Side-chain swaps in a minibinder against a bacterial KaiB domain-containing protein

The starting design is a helical minibinder of 75 residues that sits against a bacterial KaiB domain-containing protein, mainly through its first and fourth helices. All structures and outcomes described here come from computational prediction and assessment of the interface, and none is measured.

Target sequence: MIEPSEEECLDKGEPTVSETSAEDPYILHLYVTGTTPRSTQAILKTQHFCEEHLHGRYELEVIDIYQQPELARQAEVIAAPTLIKNWPLPSYKLVGNLSNLSRIMVVEDL

Starting binder sequence: SSYIKEIMLKLARNMIKEKSLLQEIEQIIEENAGDAEKFARAFKSLFSSKVKDESDARKFRSRYRIFKFLFKNNQ

Predicted starting complex, target first:
């Protein structure tokens, strides 16, 4: 058998590094509304920031409020775009044009 | 459908700095933007050939999730 199950690896979204937290990634969720220009601009702006400042220490997931309203409600997201940093603590929420993304970074990484 | 391909190409061109990797990803998009399963297989193959550590894996997963998000919005 030479067919590895790469699709499952790509679909999990969970870090493969277990209990050792020496380089735990930033866990980021970006809530948008469909594929509008505002949504794609938010995606680009967030991805650029992660690549420039977090390098490989992040996991970013994009969530469509229209397709997954339950997730948006559980996260108390009431406007789009909204970026939530769930890890490292403290949790932080940026709403709107995402003008100051550095606010999600812990002091140690500034 | 051509709208989604154009969005994917725009995102790739803005996210990926390495010219040769960008060219490979652009080709995958051009050939597979109409078929989520074919895109996933092609991207997974690229993933396997390029990823050497967890940092690379996170970058590829995040990029793939962005493209997958686009497919979900146009089913």
């Amino acid at each position: 058998m030479i067919e590895p199950s790469e699709e499952e690896c790509l679909d999990k979204g969970e870090p493969t590094v277990s209990e050792t937290s020496a380089e735990d990634p930033y866990i980021l969720h970006l809530y948008v509304t469909g594929t509008t220009p505002r949504s794609t601009q938010a995606i680009l702006k967030t991805q650029h920031f992660c690549e420039e400042h977090l390098h490989g220490r992040y996991e970013l997931e994009v969530i469509d409020i229209y397709q997954q309203p339950e997730l948006a409600r559980q996260a108390e997201v009431i406007a789009a775009p909204t970026l939530i940093k769930n890890w490292p603590l403290p949790s932080y929420k940026l709403v709107g044009n995402l003008s100051n993304l550095s606010r999600i970074m812990v002091v140690e990484d500034l | 459908s051509s709208y989604i391909k154009e969005i994917m190409l725009k995102l790739a061109r803005n996210m990926i700095k390495e010219k040769s990797l960008l060219q490979e990803i652009e080709q995958i998009i051009e050939e597979n933007a109409g078929d989520a399963e074919k895109f996933a297989r092609a991207f997974k193959s690229l993933f396997s050939s390029k990823v050497k550590d967890e940092s690379d894996a996170r970058k590829f997963r995040s990029r793939y999730r962005i493209f997958k998000f686009l497919f979900k919005n146009n089913q």

Binder helix 1 lies along a target helix, with Leu11 and Asn14 against target Leu44 and Met15 against target Gln47. On binder helix 4, Arg58, Arg61 and Arg65 form salt bridges with target Glu59, Arg63 pairs with target Glu51, and Phe69 rests among target Val32, Thr35, Ile43, Val62 and Asp64. Binder helix 3 touches the target's N-terminal stretch. Each round alters the baseline, the best design up to that point. Residues belong to the binder unless marked as the target's.

Round 1 combines Y3E, M15R and N73Q and is predicted to be severely damaging. In the baseline, Tyr3 hydrogen-bonds to the backbone of target Thr35, Asn73 leans on that same threonine, and Met15 meets target Gln47. The variant cannot be placed reliably on the target, so its contacts are unknown and no single swap can be blamed.

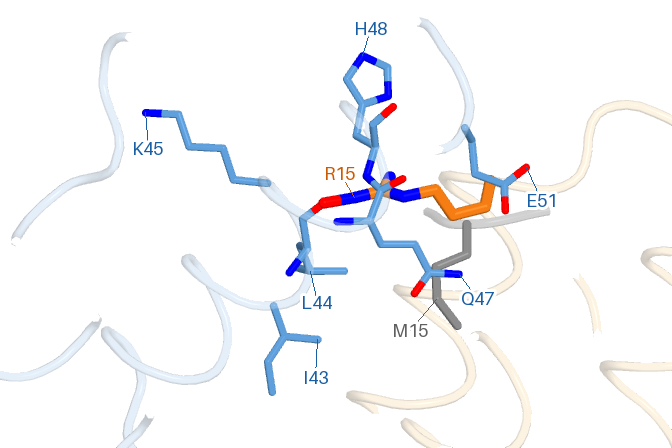
M15R is shown near target Leu44, Gln47, His48 and Glu51, with the old side chain in gray, the new one in orange and target residues in blue. Only one of the repeated predictions is pictured each time, with dashes for its possible hydrogen bonds; some don't hold up in repeat predictions, and the text doesn't count them.

In round 2, L11E with F47L is predicted to be damaging. Glu11 still touches target Leu44 and adds a hydrogen bond to target His48, while Leu47 on helix 3 loses the contact Phe47 has with target Leu10. The binder shifts, and Asn14 and Met15 lose their hold on the target helix. A charge beside a leucine may cost more than the hydrogen bond returns, although the smaller side chain at 47 could also be responsible.

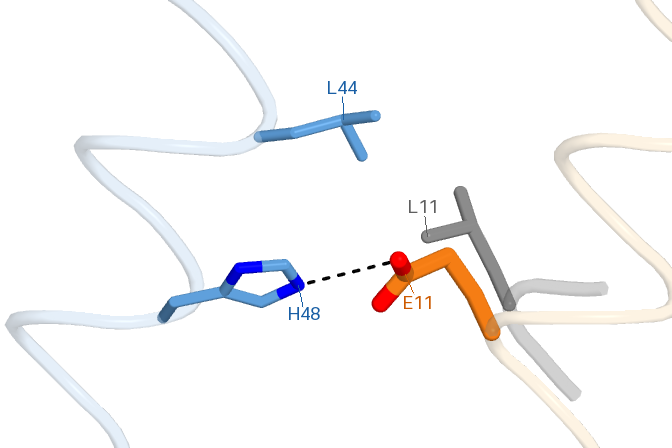
L11E is shown with target Leu44 and His48, the old binder superimposed on the new pose.

S55A, in round 3, is predicted to be tolerated. Ser55 only grazes target Gly56, whereas alanine settles against it, and elsewhere contacts with target Leu10 fall away. The serine hydroxyl appears dispensable here, but removing it brings no clear gain, and the starting design remains the baseline.

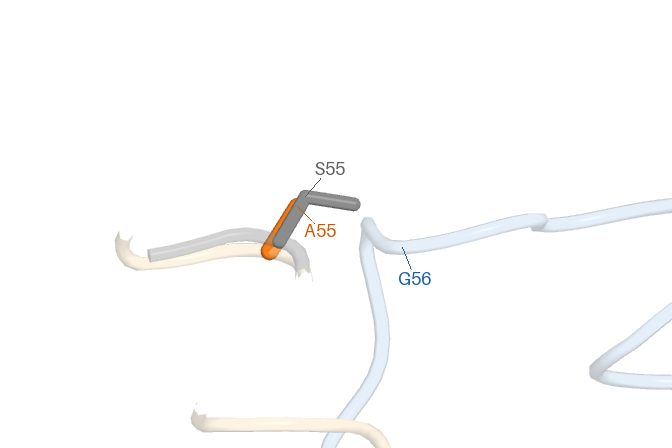
S55A is shown beside target Gly56.

Round 4 makes the single swap R58M, which is predicted to be advantageous. Methionine gives up the salt bridge to target Glu59 and the contact with target Gly56, but stays against target Pro25 and Glu59. The pose adjusts so that Tyr3 and Ile7 engage target Thr40 and Ile4 reaches target Thr35, while Asn14 leaves target Leu44 and His48. With Arg61 and Arg65 nearby, the lost charge may be redundant, and the benefit may come from the reseating of helix 1. R58M is carried forward.

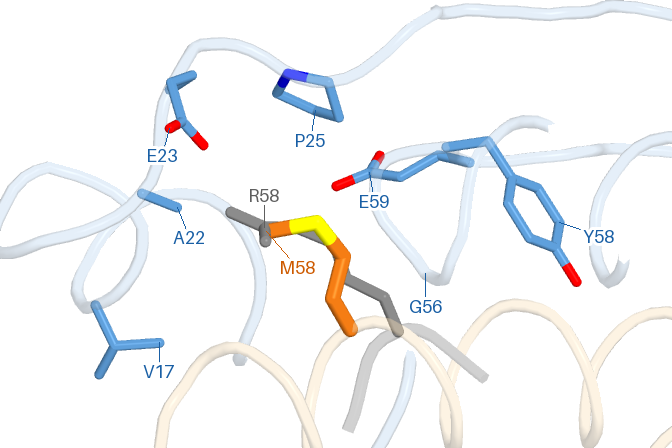
R58M is shown among target residues including Pro25, Gly56, Tyr58 and Glu59.

L11I follows in round 5 and is predicted to be damaging. Leu11 spans target Ile43, Leu44 and Gln47, while isoleucine meets target Thr40 and Leu44. The binder moves, undoing the contacts recently gained by Tyr3, Ile4 and Ile7. Isoleucine is similarly hydrophobic but branches closer to the backbone, and that shape seems to suit this particular seating of helix 1 less well.

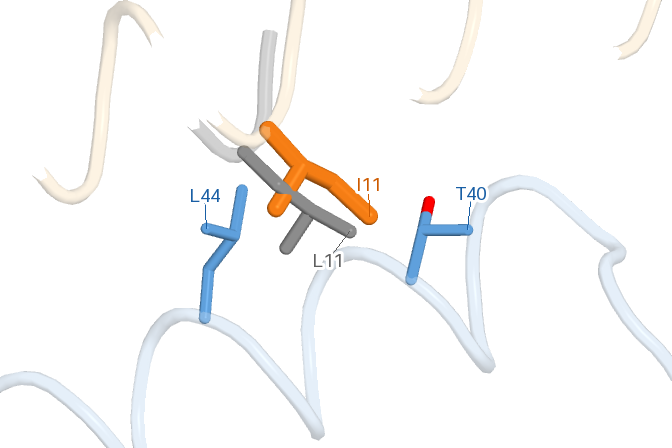
L11I is shown with target Thr40 and Leu44, the old binder superimposed on the new pose.

Round 6 pairs L11I with the reversion M58R, and the pair is predicted to be tolerated. Ile11 makes the same contacts as in round 5. Arg58 now hydrogen-bonds to the backbone of target Glu23 and lies against target Pro25, Tyr58 and Glu59. Arginine apparently offsets the cost of isoleucine, suggesting that the preferred residue at 58 depends on how the rest of the binder sits. The baseline keeps Leu11 and Met58.

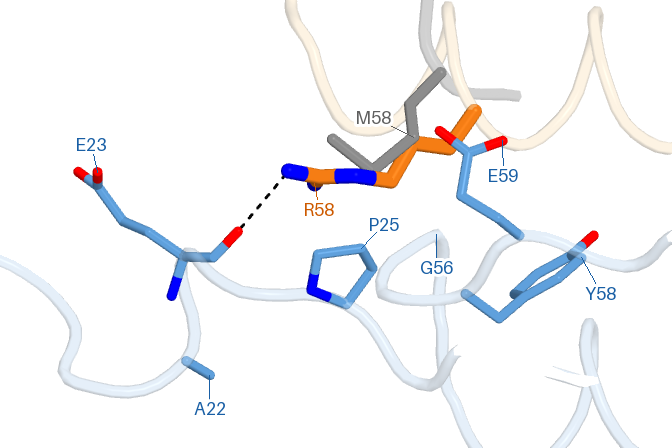
M58R is shown near target Glu23, Pro25, Tyr58 and Glu59.

Together, E37H, K59A and Y64D in round 7 are predicted to be damaging. Position 37 has no stable contact with the target before or after. Ala59 loses the lysine's contact with target Gly56, Asp64 loses the tyrosine's faint contact with target Glu7, and Ser62 drops a hydrogen bond to the backbone of target Tyr58. Making helix 4 more negative near an acidic surface is plausibly unfavorable, though the swaps are not separated.

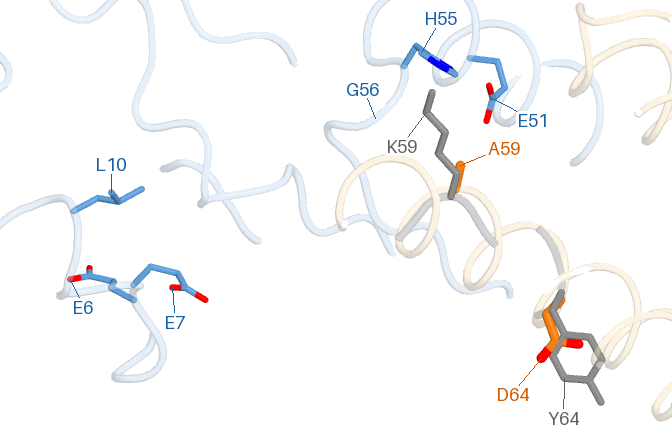
K59A and Y64D are shown with target Glu6, Glu7, Leu10, Glu51, His55 and Gly56.

Round 8 introduces I7M, M58Y and R63G, a set predicted to be tolerated. Met7 adds target Ile43 to the contacts of isoleucine, and Tyr58 adds target Val17 to those of methionine. Gly63 forfeits the salt bridge with target Glu51, and Met15 leaves target Gln47 and Glu51. Broader packing may balance these losses and glycine's usual cost to a helix. None of the swaps is kept.

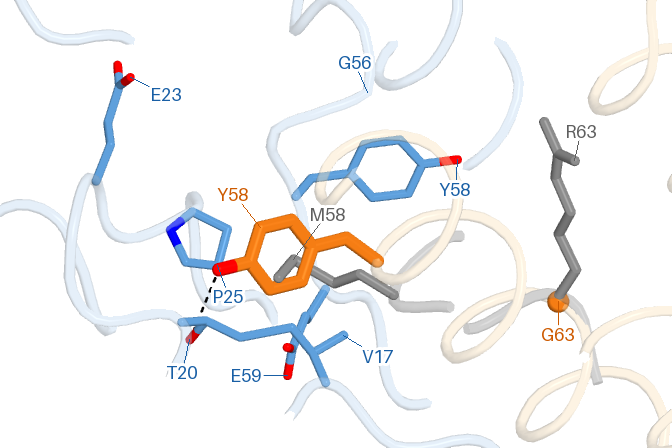
M58Y and R63G are shown with target residues including Val17, Pro25 and Glu59.

In round 9, Y64M is predicted to be advantageous. Tyr64 only brushes target Glu7, and methionine makes no lasting contact with the target, so the contacts do not explain the gain. Methionine favors helices more than tyrosine or aspartate does, which could help, but this is conjecture. Met64 joins Met58 in the baseline.

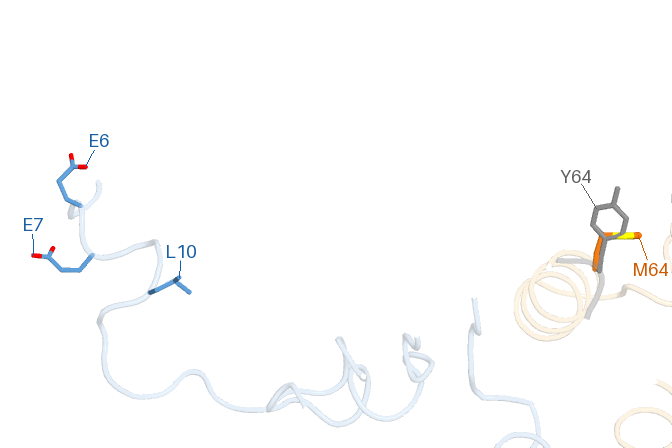
Y64M is shown with target Glu6, Glu7 and Leu10.

K10P, R65E and F69I make up round 10 and are predicted to be strongly damaging. They replace the lysine on target Leu44, an arginine paired with target Glu59, and the ring seated among target Val32, Ile43 and Val62. No dependable pose emerges. Proline can break a helix, glutamate would face a like charge, and isoleucine covers less surface than phenylalanine, so any of them could contribute.

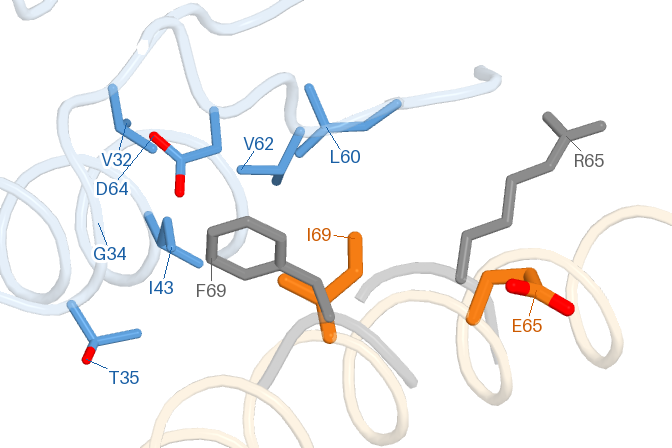
F69I and R65E are shown near target Val32, Ile43, Leu60 and Val62, the variant superimposed on the earlier design's pose.

Round 11 tests S55I, and the swap is predicted to be damaging. Neither serine nor isoleucine holds a contact with the target here, leaving the cause unclear. Since alanine is tolerated in round 3, the difficulty may lie in isoleucine's branched bulk more than in the missing hydroxyl. Ser55 stays.

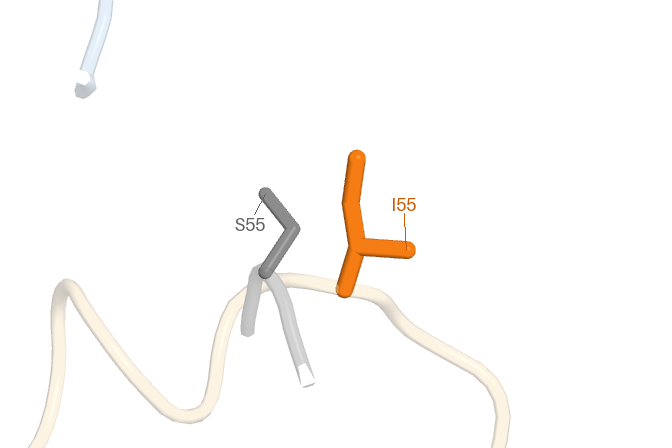
S55I is shown with the old binder superimposed on the new pose and no target residue near enough to draw.

For round 12, R65E with L70R is predicted to be severely damaging. In the baseline Arg65 pairs with target Glu59, and Leu70 lightly touches target Thr35 and Ile43. The variant has no trustworthy placement. Both designs carrying R65E fare very poorly, which points toward charge repulsion, but that swap is never made alone, and an arginine at the edge of a hydrophobic patch may also be costly.

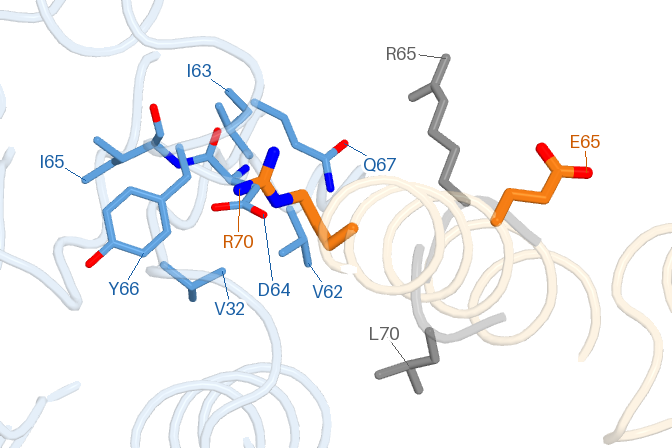
L70R and R65E are shown near target Val32, Val62, Asp64 and Gln67, the variant superimposed on the earlier design's pose.

F69Y alone, in round 13, is predicted to be tolerated. The ring stays among target Val32, Ile43 and Val62, and tyrosine adds hydrogen bonds to target Asp64 and the backbone of target Gly34. Its contact with target Thr35 lapses, as does that of Met15 with target Gln47. The new bonds may only repay the cost of taking a hydroxyl out of water. The baseline retains Phe69.

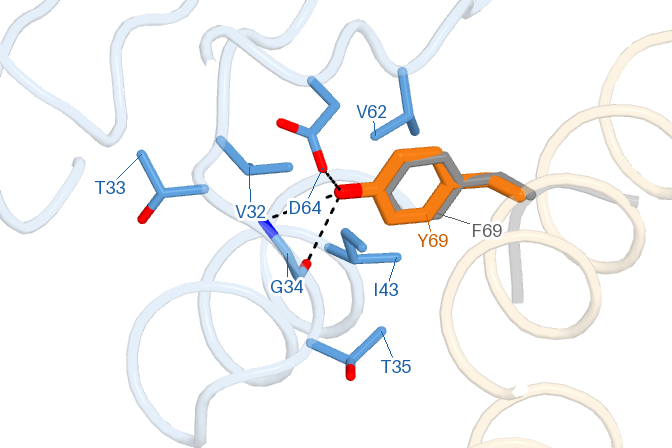
F69Y is shown among target Val32, Gly34, Ile43, Val62 and Asp64.

Round 14 brings S62V and R63T, which together are predicted to be advantageous. Position 62 trades a hydrogen bond to the backbone of target Leu60 for packing against target Tyr58 and Glu59, while Thr63 abandons the salt bridge with target Glu51. Asn14 replaces Met15 on target Gln47, and Met58 reaches target Arg57. A small nonpolar side chain may suit this target strand better than serine, though neither swap is isolated. Both enter the baseline.

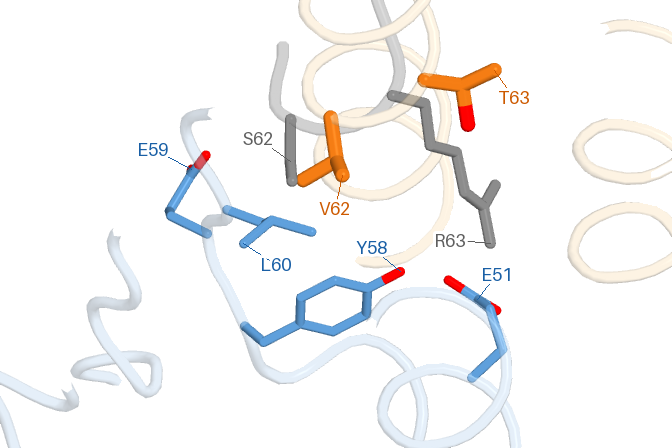
S62V and R63T are shown with target Glu51, Tyr58, Glu59 and Leu60.

In round 15, the combination of K10R, F69M and N73L is predicted to be highly damaging. The binder shifts, and position 10 moves from target Leu44 to target Thr35 and Thr40. Met69 lies along target Leu60, Glu61 and Val62, away from target Val32 and Ile43, and Leu73 lacks the asparagine's hydrogen bond to target Gln67. Ile7 also leaves target Leu44. Taken with round 10, this suggests that an aromatic ring at 69 anchors the pose, although position 10 changes in both rounds too.

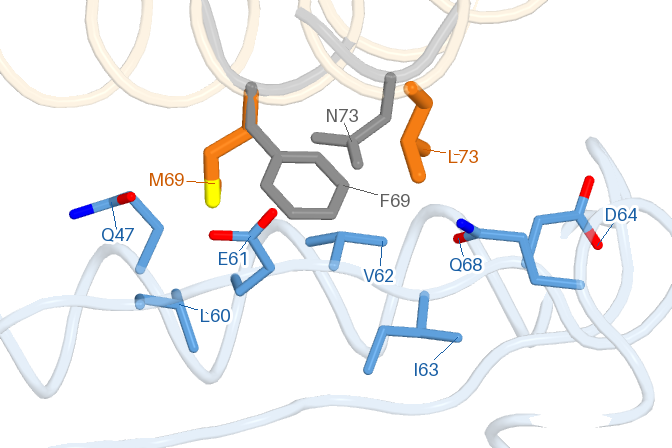
F69M and N73L are shown near target Leu60, Glu61, Val62 and Asp64, the old binder superimposed on the new pose.

Round 16 applies K10E, K59R and F69Y and is predicted to be advantageous. Glu10 rests on target Leu44 as lysine does. Where Lys59 scarcely reaches target Glu51, Arg59 forms a salt bridge with it and also touches target Gly56. Tyr69 again hydrogen-bonds to target Gly34 and Asp64. Because F69Y alone is neutral on an earlier baseline, the renewed pairing with target Glu51 is a plausible source of the gain, but Glu10 or the combination may matter as well. All three swaps are kept.

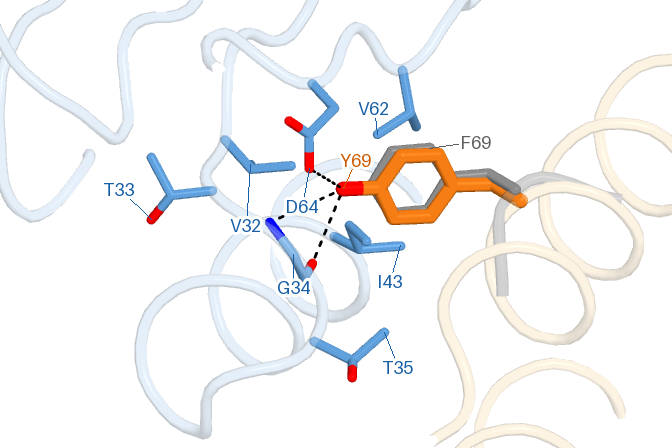
F69Y is shown with target Val32, Gly34, Thr35, Ile43, Val62 and Asp64.

The best design overall is that of round 16, carrying K10E, R58M, K59R, S62V, R63T, Y64M and F69Y. It is predicted to be far better than the start, and its interface is modelled with confidence.

Final binder sequence: SSYIKEIMLELARNMIKEKSLLQEIEQIIEENAGDAEKFARAFKSLFSSKVKDESDAMRFRVTMRIFKYLFKNNQ

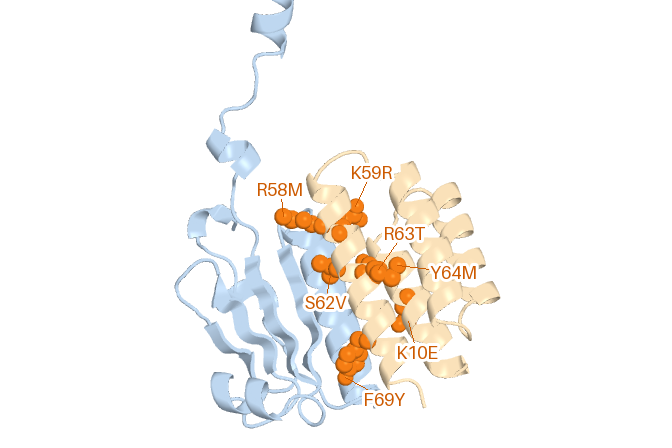
The whole final complex is shown with the target in pale blue, the binder in pale orange and side chains that differ from the start as orange spheres.

Against this target, the predictions favor an interface carried by binder helices 1 and 4. On helix 4 they favor phenylalanine or tyrosine at 69 for the patch around target Val32, Ile43 and Val62, with Ile66 against target Ile43 and Asn73 bonding to target Gln67. Arginines at 61 and 65 meet target Glu59, and one at 59 meets target Glu51, while the arginine at 63 appears dispensable. Valine at 62, introduced with Thr63, covers the target strand. Position 58 takes a long side chain against target Pro25, with methionine preferred to arginine when Leu11 is present, and methionine is favored at 64 despite making no stable contact. On helix 1, Tyr3, Ile4, Ile7 and Leu11 supply a largely nonpolar face for target Thr35, Thr40, Leu44 and Gln47.

The predictions disfavor isoleucine at 55, and at 11 alongside Met58. With less certainty, because these swaps occur only in groups, they also argue against a nonaromatic residue at 69, an acidic one at 11, 64 or 65, alanine at 59, proline at 10, arginine at 70, and replacing Tyr3, Met15 and Asn73 together. An added hydrogen bond does not by itself bring a predicted gain, so each swap is best judged by how both helices sit afterward.